The starting design is a 121-residue nanobody that sits against a largely helical patch of a MerR HTH family regulatory protein from Sphingobacterium, using all three CDRs and part of its framework.

Target sequence: MATNYIKILDYIQTTHIEITFIQTLADNGLLTLIVLEDQQYIDEEQLPDLEKFSNWHYELEVNHQGIEVAYHLLKKIEQLQQEIAQLKMKTKFIEEL

Starting nanobody: QVQLVESGGGLVQAGGSLRLSCAASGFTGRIIITRWYRQAPGKEREWVAAIRYRKDKTYYADSVKGRFTISRDNAKNTVYLQMNSLKPEDTAVYYCNVKVLLNFLDSDYYWGQGTQVTVSA

Numbering runs sequentially along each chain, not by an antibody scheme. All structures and outcomes here come from computer prediction, and none has been confirmed by experiment.

On one side, the nanobody's Arg35 hydrogen-bonds to the backbone of target Thr14, while its Trp47, Ala50 and Tyr59 surround the target's loop residue His16. In the middle, CDR2's Arg52 and Arg54 form salt bridges with target Glu59 and Glu61, respectively. On the other side, CDR3 lies along the helix bearing target Glu51, Asn55 and Trp56. Each mutant is built on, and compared with, the best design so far, called the incumbent.

The first mutant, S107N, outperforms the starting design in silico. In CDR3, Ser107 hydrogen-bonds only to target Asn55, whereas Asn107 also reaches target Glu51. The longer amide probably helps by spanning these polar neighbours on the helix face. This mutant becomes the incumbent.

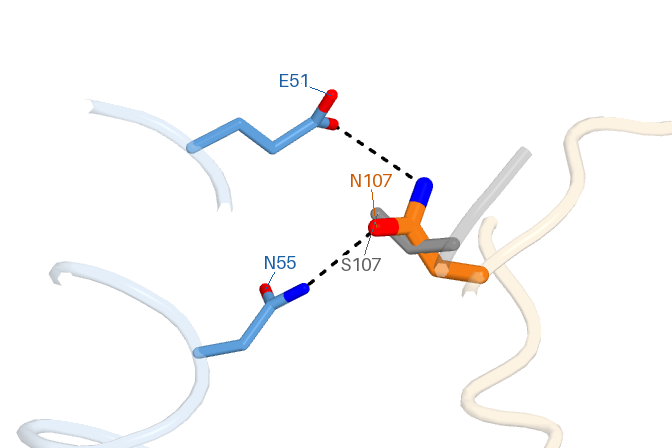
S107N beside target Glu51 and Asn55, with the old side chain gray, the new one orange and target residues blue. Only one of the repeated predictions is pictured each time, with dashes for its possible hydrogen bonds; a bond that most other predictions lack is treated as absent in the text.

With I33L/A50V/D106E, predicted affinity is much higher. CDR1's Leu33 rests against target Thr15, where isoleucine made no steady contact. CDR2's Val50 and framework Trp47 shift from target His16 to Thr14, and the binder's Arg35 gains a hydrogen bond to that threonine's side chain. Glu106, like the aspartate before it, has no lasting partner. A snugger fit around the threonines' methyl groups may explain the gain, though no edit is isolated. All three are carried forward.

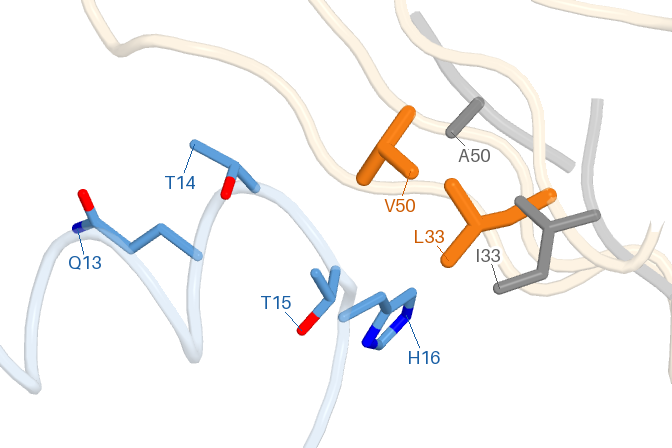
A50V and I33L with target Gln13, Thr14, Thr15 and His16.

Y109N is predicted to weaken binding greatly. CDR3's Tyr109 both hydrogen-bonds to and lies against target Glu51, and the shorter asparagine does neither. The binder's Lys99 also loses its bond to target Asn55, and its Arg52 the bond to the target's His16 backbone. This lone edit suggests that the ring supports the surrounding polar network as well as making its own contacts.

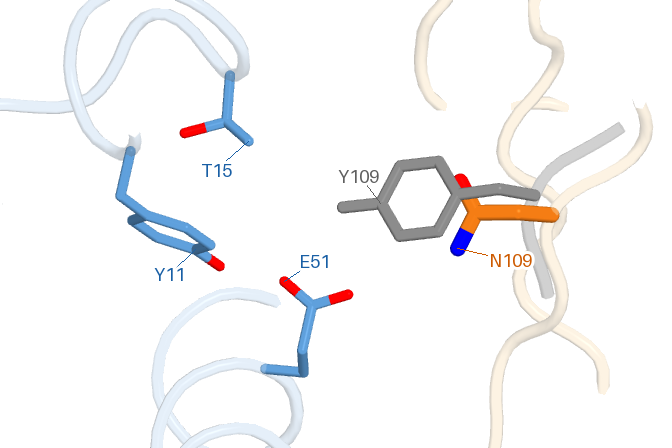
Y109N with target Tyr11, Thr15 and Glu51.

T58I/L102Y/N107S leaves predicted affinity about level, so the incumbent stays. Binder position 58 keeps its backbone bond to target His16, and position 102 remains out of steady contact. Ser107 gives up target Glu51, while the binder's Leu101 picks up target Glu59. Either the changes offset one another or Asn107 matters less in this background.

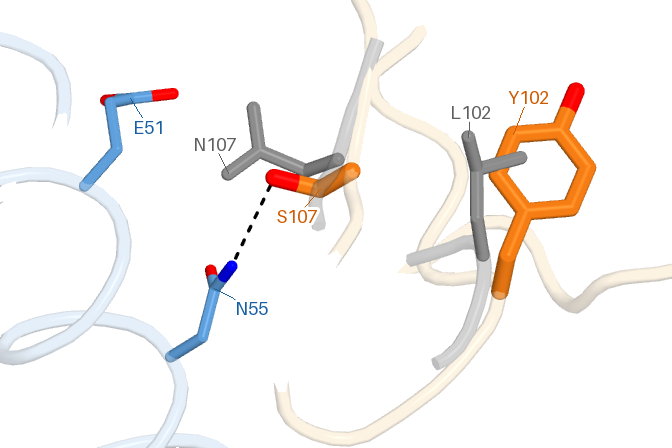
N107S and L102Y with target Glu51 and Asn55.

R35H/K99F/F104T underperforms heavily in silico, and its pose cannot be predicted with confidence. The edits remove the arginine that bonds to target Thr14, the lysine that pairs with target Glu51, and a CDR3 ring near target Trp56. Phenylalanine cannot replace a salt bridge, but the cause could lie at any of these sites.

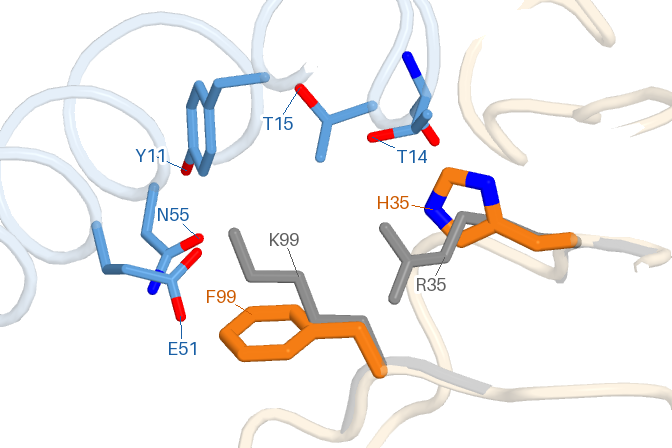
K99F and R35H laid onto the earlier design's pose, with target Tyr11, Thr14, Thr15, Glu51 and Asn55.

T58Q makes no appreciable difference to predicted binding and is not kept. CDR2's Thr58 bonds to target His16 through its backbone, while glutamine only grazes that residue. The position appears tolerant, even when this bond fades.

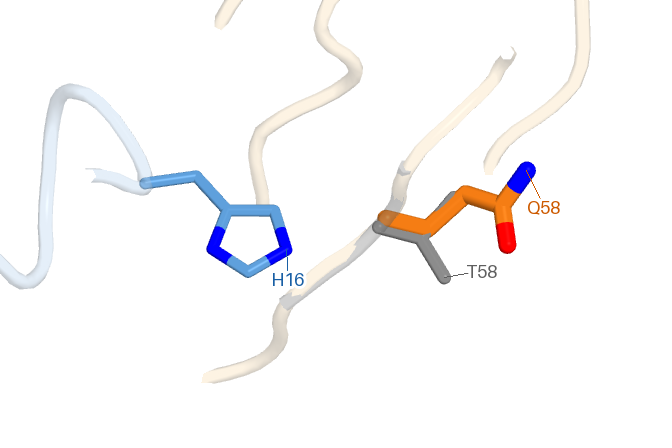
T58Q beside target His16.

For I32N/L33K/R52W, predicted affinity is far lower, and no reliable pose emerges. In the incumbent, Ile32 and Leu33 offer nonpolar surfaces to target Glu59 and Thr15. Its Arg52 bonds to the backbone of target Thr15 and His16, leans on target Tyr58 and pairs with Glu59. Tryptophan lacks the charge and multiple donors for that role, though the polar CDR1 edits may also contribute.

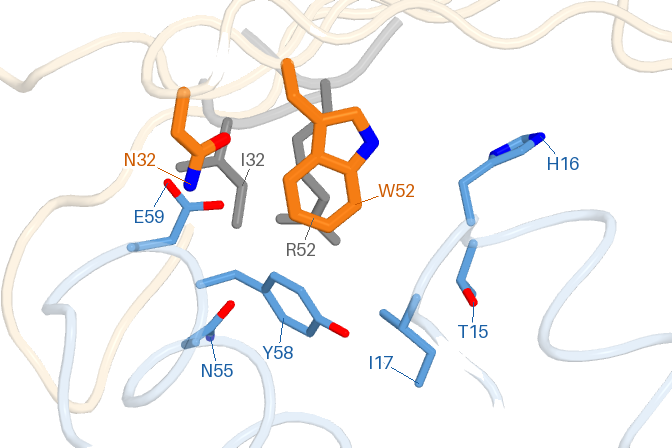
R52W and I32N with target Thr15, His16, Ile17, Asn55, Tyr58 and Glu59.

V50A/T58I/N107S is predicted to weaken binding sharply. Ala50 turns back to target His16, and the binder's Trp47 leaves target Gln13 and Thr14. Its Arg35 trades the Thr14 side chain for the backbone, Ile58 loses target His16, and Ser107 loses target Glu51. Because T58I and N107S were tolerated alongside L102Y, the missing bulk of valine is the likeliest cause.

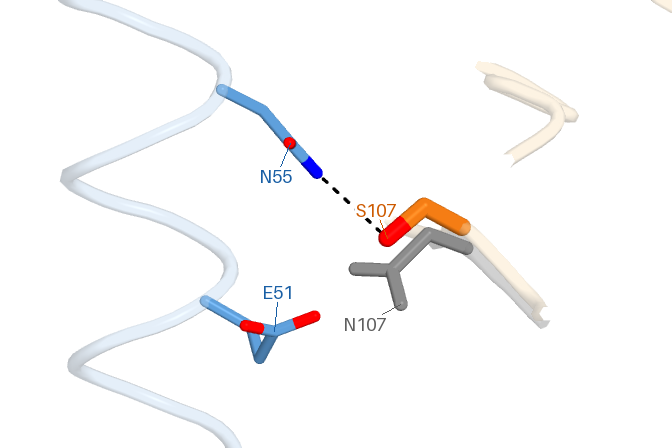
N107S with target Glu51 and Asn55.

Y59D/L101Y/Y109S falls far below the incumbent in predicted affinity. CDR2's Asp59 scarcely reaches target Gln13 and His16, which tyrosine covered, and Ser109 abandons target Glu51. Tyr101 keeps target Asn55 and adds Leu60, evidently without compensating. As with Y109N, the binder's Lys99 and Arg52 lose hydrogen bonds, suggesting that position 109 accounts for part of the drop.

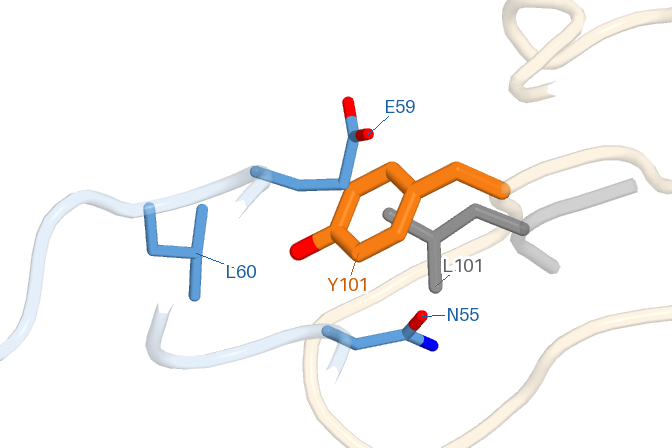
L101Y with target Asn55, Glu59 and Leu60.

L33I/Y53V/N107S underperforms by a wide margin in silico. Ile33 fails to hold target Thr15, the binder's Trp47 and Val50 slide from target Thr14 to His16, and its Arg35 loses the Thr14 side-chain bond. Ser107 again drops target Glu51, while binder position 53 has no steady contact either way. Leucine and isoleucine are isomers, so any effect at position 33 probably reflects where the side chain branches.

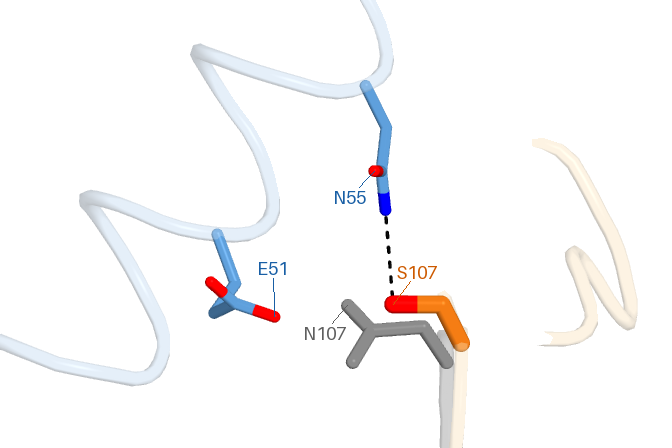
N107S beside target Glu51 and Asn55.

L33G/V50A/N103S lowers predicted affinity substantially. Gly33 has no side chain to offer target Thr15, Ala50 only brushes target His16, and the binder's Arg35 retreats to the backbone of target Thr14. CDR3 position 103 has no steady partner before or after. The result fits a need for nonpolar bulk beside the two threonines.

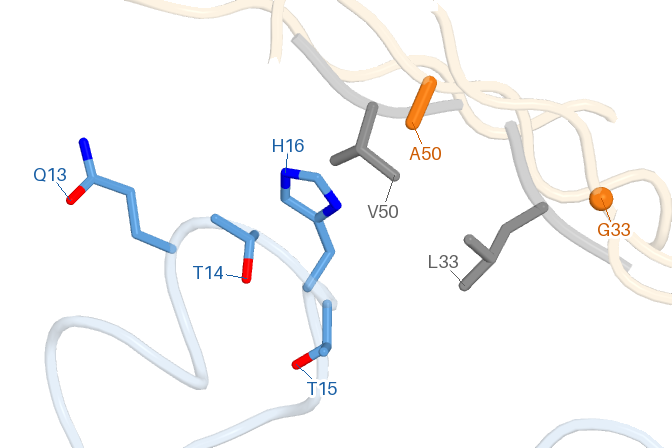
V50A and L33G with target Gln13, Thr14, Thr15 and His16.

L33N/F104M/Y109M is predicted to bind far more weakly, with an uncertain pose. Asparagine puts a polar group where leucine met target Thr15, and methionine lacks the hydroxyl that tyrosine offered target Glu51. The binder's Phe104 bonded to target Trp56 through its backbone, so the effect of losing its ring is unclear.

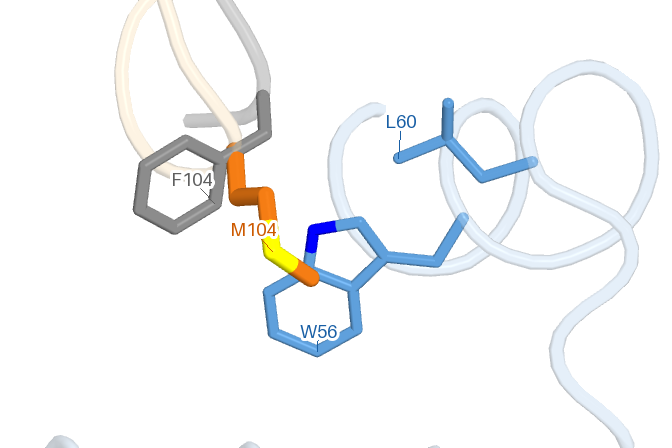
F104M with target Trp56 and Leu60.

I32R/R35T/Y109R also underperforms severely in silico and yields no trustworthy pose. Arginines near target Glu59 and Glu51 might seem complementary, but they replace side chains that already fit against those residues. Threonine at binder position 35 is probably too short to reproduce arginine's hold on target Thr14.

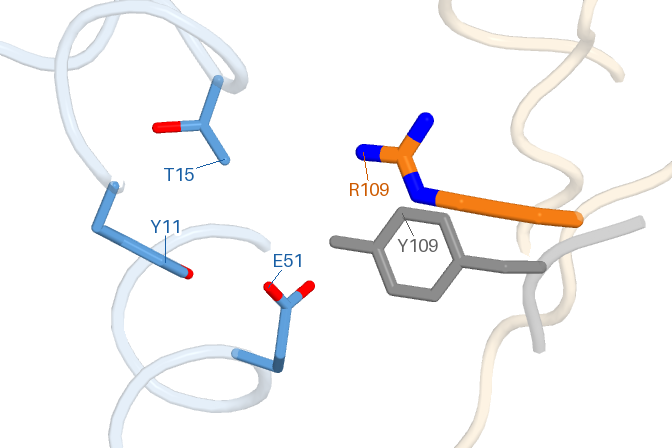
Y109R with target Tyr11, Thr15 and Glu51.

Y53L/K55G/T58I is predicted to strengthen binding. Binder positions 53 and 55 have no steady target contact before or after, and Ile58 keeps the backbone bond to target His16. The binder's Arg35 adds a bond to the target's Thr14 backbone, while its Asn107 stops packing against target Glu51. These contacts do not readily explain the gain; glycine may let CDR2 bend more comfortably. This mutant is the new incumbent.

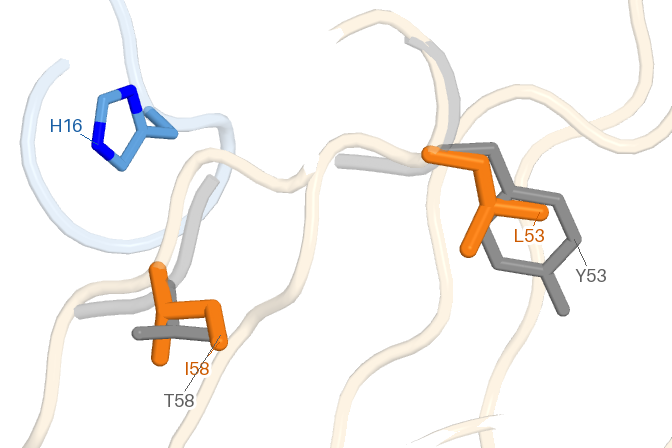
T58I and Y53L with target His16.

With L33S/F104R/Y109Q, predicted affinity is much lower and the pose becomes unreliable. Serine shrinks the surface offered to target Thr15, glutamine removes the ring at target Glu51, and arginine brings charge near target Trp56. The loss agrees with earlier mutants at binder positions 33 and 109, but cannot be divided among the edits.

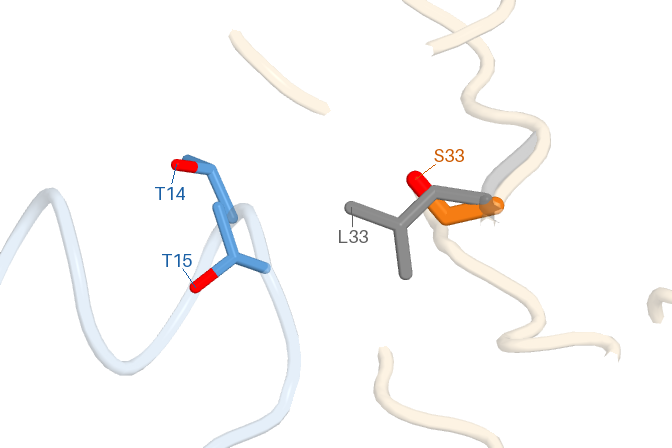
L33S laid onto the earlier design's pose, with target Thr14 and Thr15.

F104W/L105F/Y109S strongly underperforms the incumbent in silico. Trp104 keeps the backbone bond to target Trp56 and adds Leu60, while Phe105 extends from target Leu74 to Lys52 and Trp56. However, Ser109 loses target Glu51, and the binder's Lys99 and Arg35 lose bonds to target Asn55 and Thr14. Extra aromatic contact apparently cannot offset these losses, and its own value remains unknown.

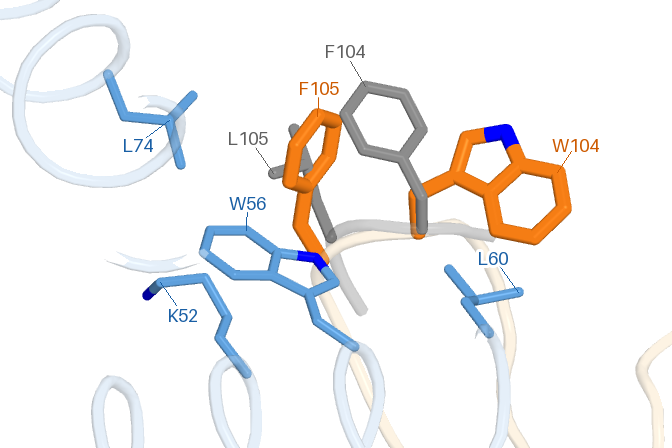
L105F and F104W with target Lys52, Trp56, Leu60 and Leu74.

Y59I is predicted to weaken binding. Isoleucine still touches target Gln13 and His16, but the neighbouring Ile58 loses its backbone bond to His16. Since that bond faded harmlessly with T58Q, a better explanation may be that tyrosine's flat ring covers this surface more closely than a branched side chain.

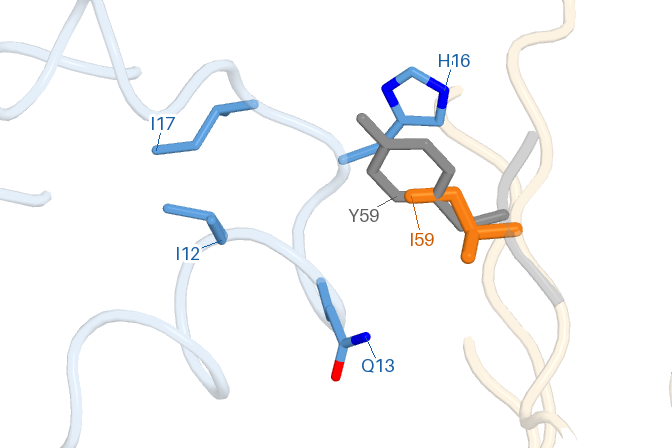
Y59I with target Ile12, Gln13, His16 and Ile17.

R35K/R52Y/L101F gives far lower predicted affinity, and the nanobody cannot be placed with confidence. Lysine keeps the charge but lacks the broad guanidinium group that engaged target Thr14. Tyrosine cannot form a salt bridge with target Glu59, and phenylalanine adds bulk beside target Asn55. Any of these could contribute.

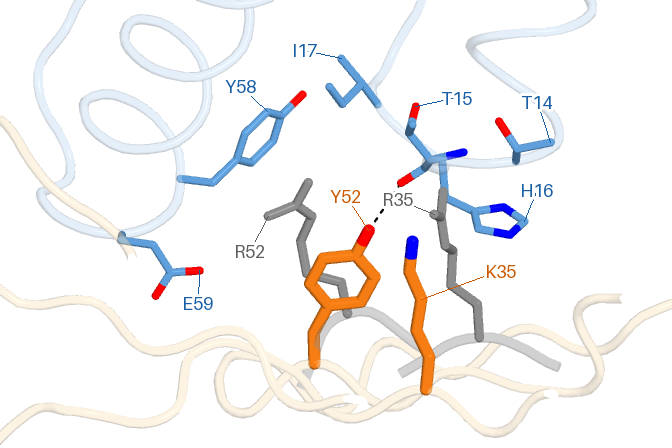
R52Y and R35K with target Thr14, Thr15, His16, Ile17, Tyr58 and Glu59.

R35Y/Y59D/L101D is predicted to weaken binding drastically, again without a dependable pose. It removes the arginine at target Thr14, the ring over target Gln13 and His16, and the leucine against target Asn55. Both aspartates also bring negative charge toward an acidic target, which may add repulsion.

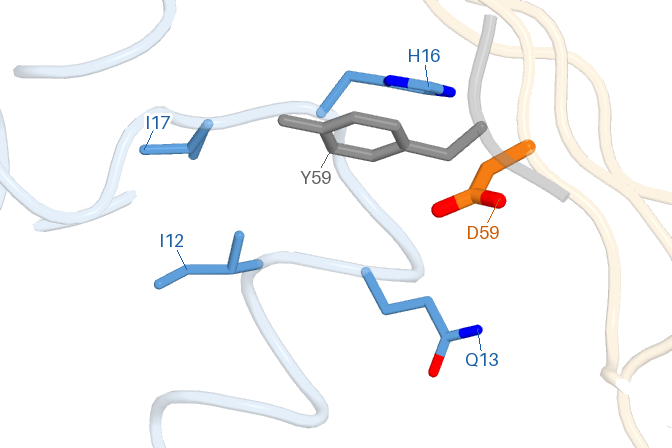
Y59D with target Ile12, Gln13, His16 and Ile17.

The best design overall carries I33L/A50V/Y53L/K55G/T58I/D106E/S107N. Its predicted affinity is far higher than that of the starting design, and its modelled interface is confident. In that model, the binder's Arg30 also pairs with target Glu59, and its Lys57 rests against target His16.

Final nanobody: QVQLVESGGGLVQAGGSLRLSCAASGFTGRIILTRWYRQAPGKEREWVAVIRLRGDKIYYADSVKGRFTISRDNAKNTVYLQMNSLKPEDTAVYYCNVKVLLNFLENDYYWGQGTQVTVSA

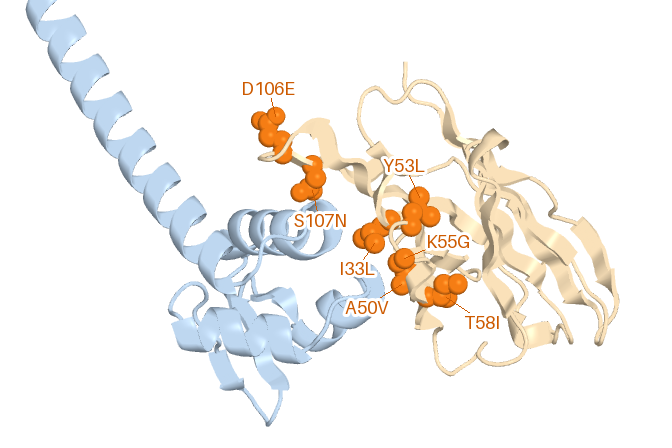
The whole final complex, with the target pale blue, the binder pale orange and side chains that differ from the start as orange spheres.

Around the target's Gln13 to His16, the predictions favor close nonpolar fit from binder Leu33, Val50 and Trp47, a ring at binder position 59, and Arg35 to bond with target Thr14. Opposite target Glu59 and Glu61, they favor retaining the binder's Arg52 and Arg54. At target Glu51 and Asn55, they favor binder Lys99 and especially Tyr109, with a less certain preference for Asn107. Binder position 58 is comparatively forgiving.

The predictions argue against replacing the binder's Tyr109 or Tyr59, shrinking its Leu33 or Val50, or relying on bulkier CDR3 residues to make up for lost polar contacts. They also caution against changing Arg35 or Arg52 and adding acidic side chains at the interface, although such edits were tried only in combinations.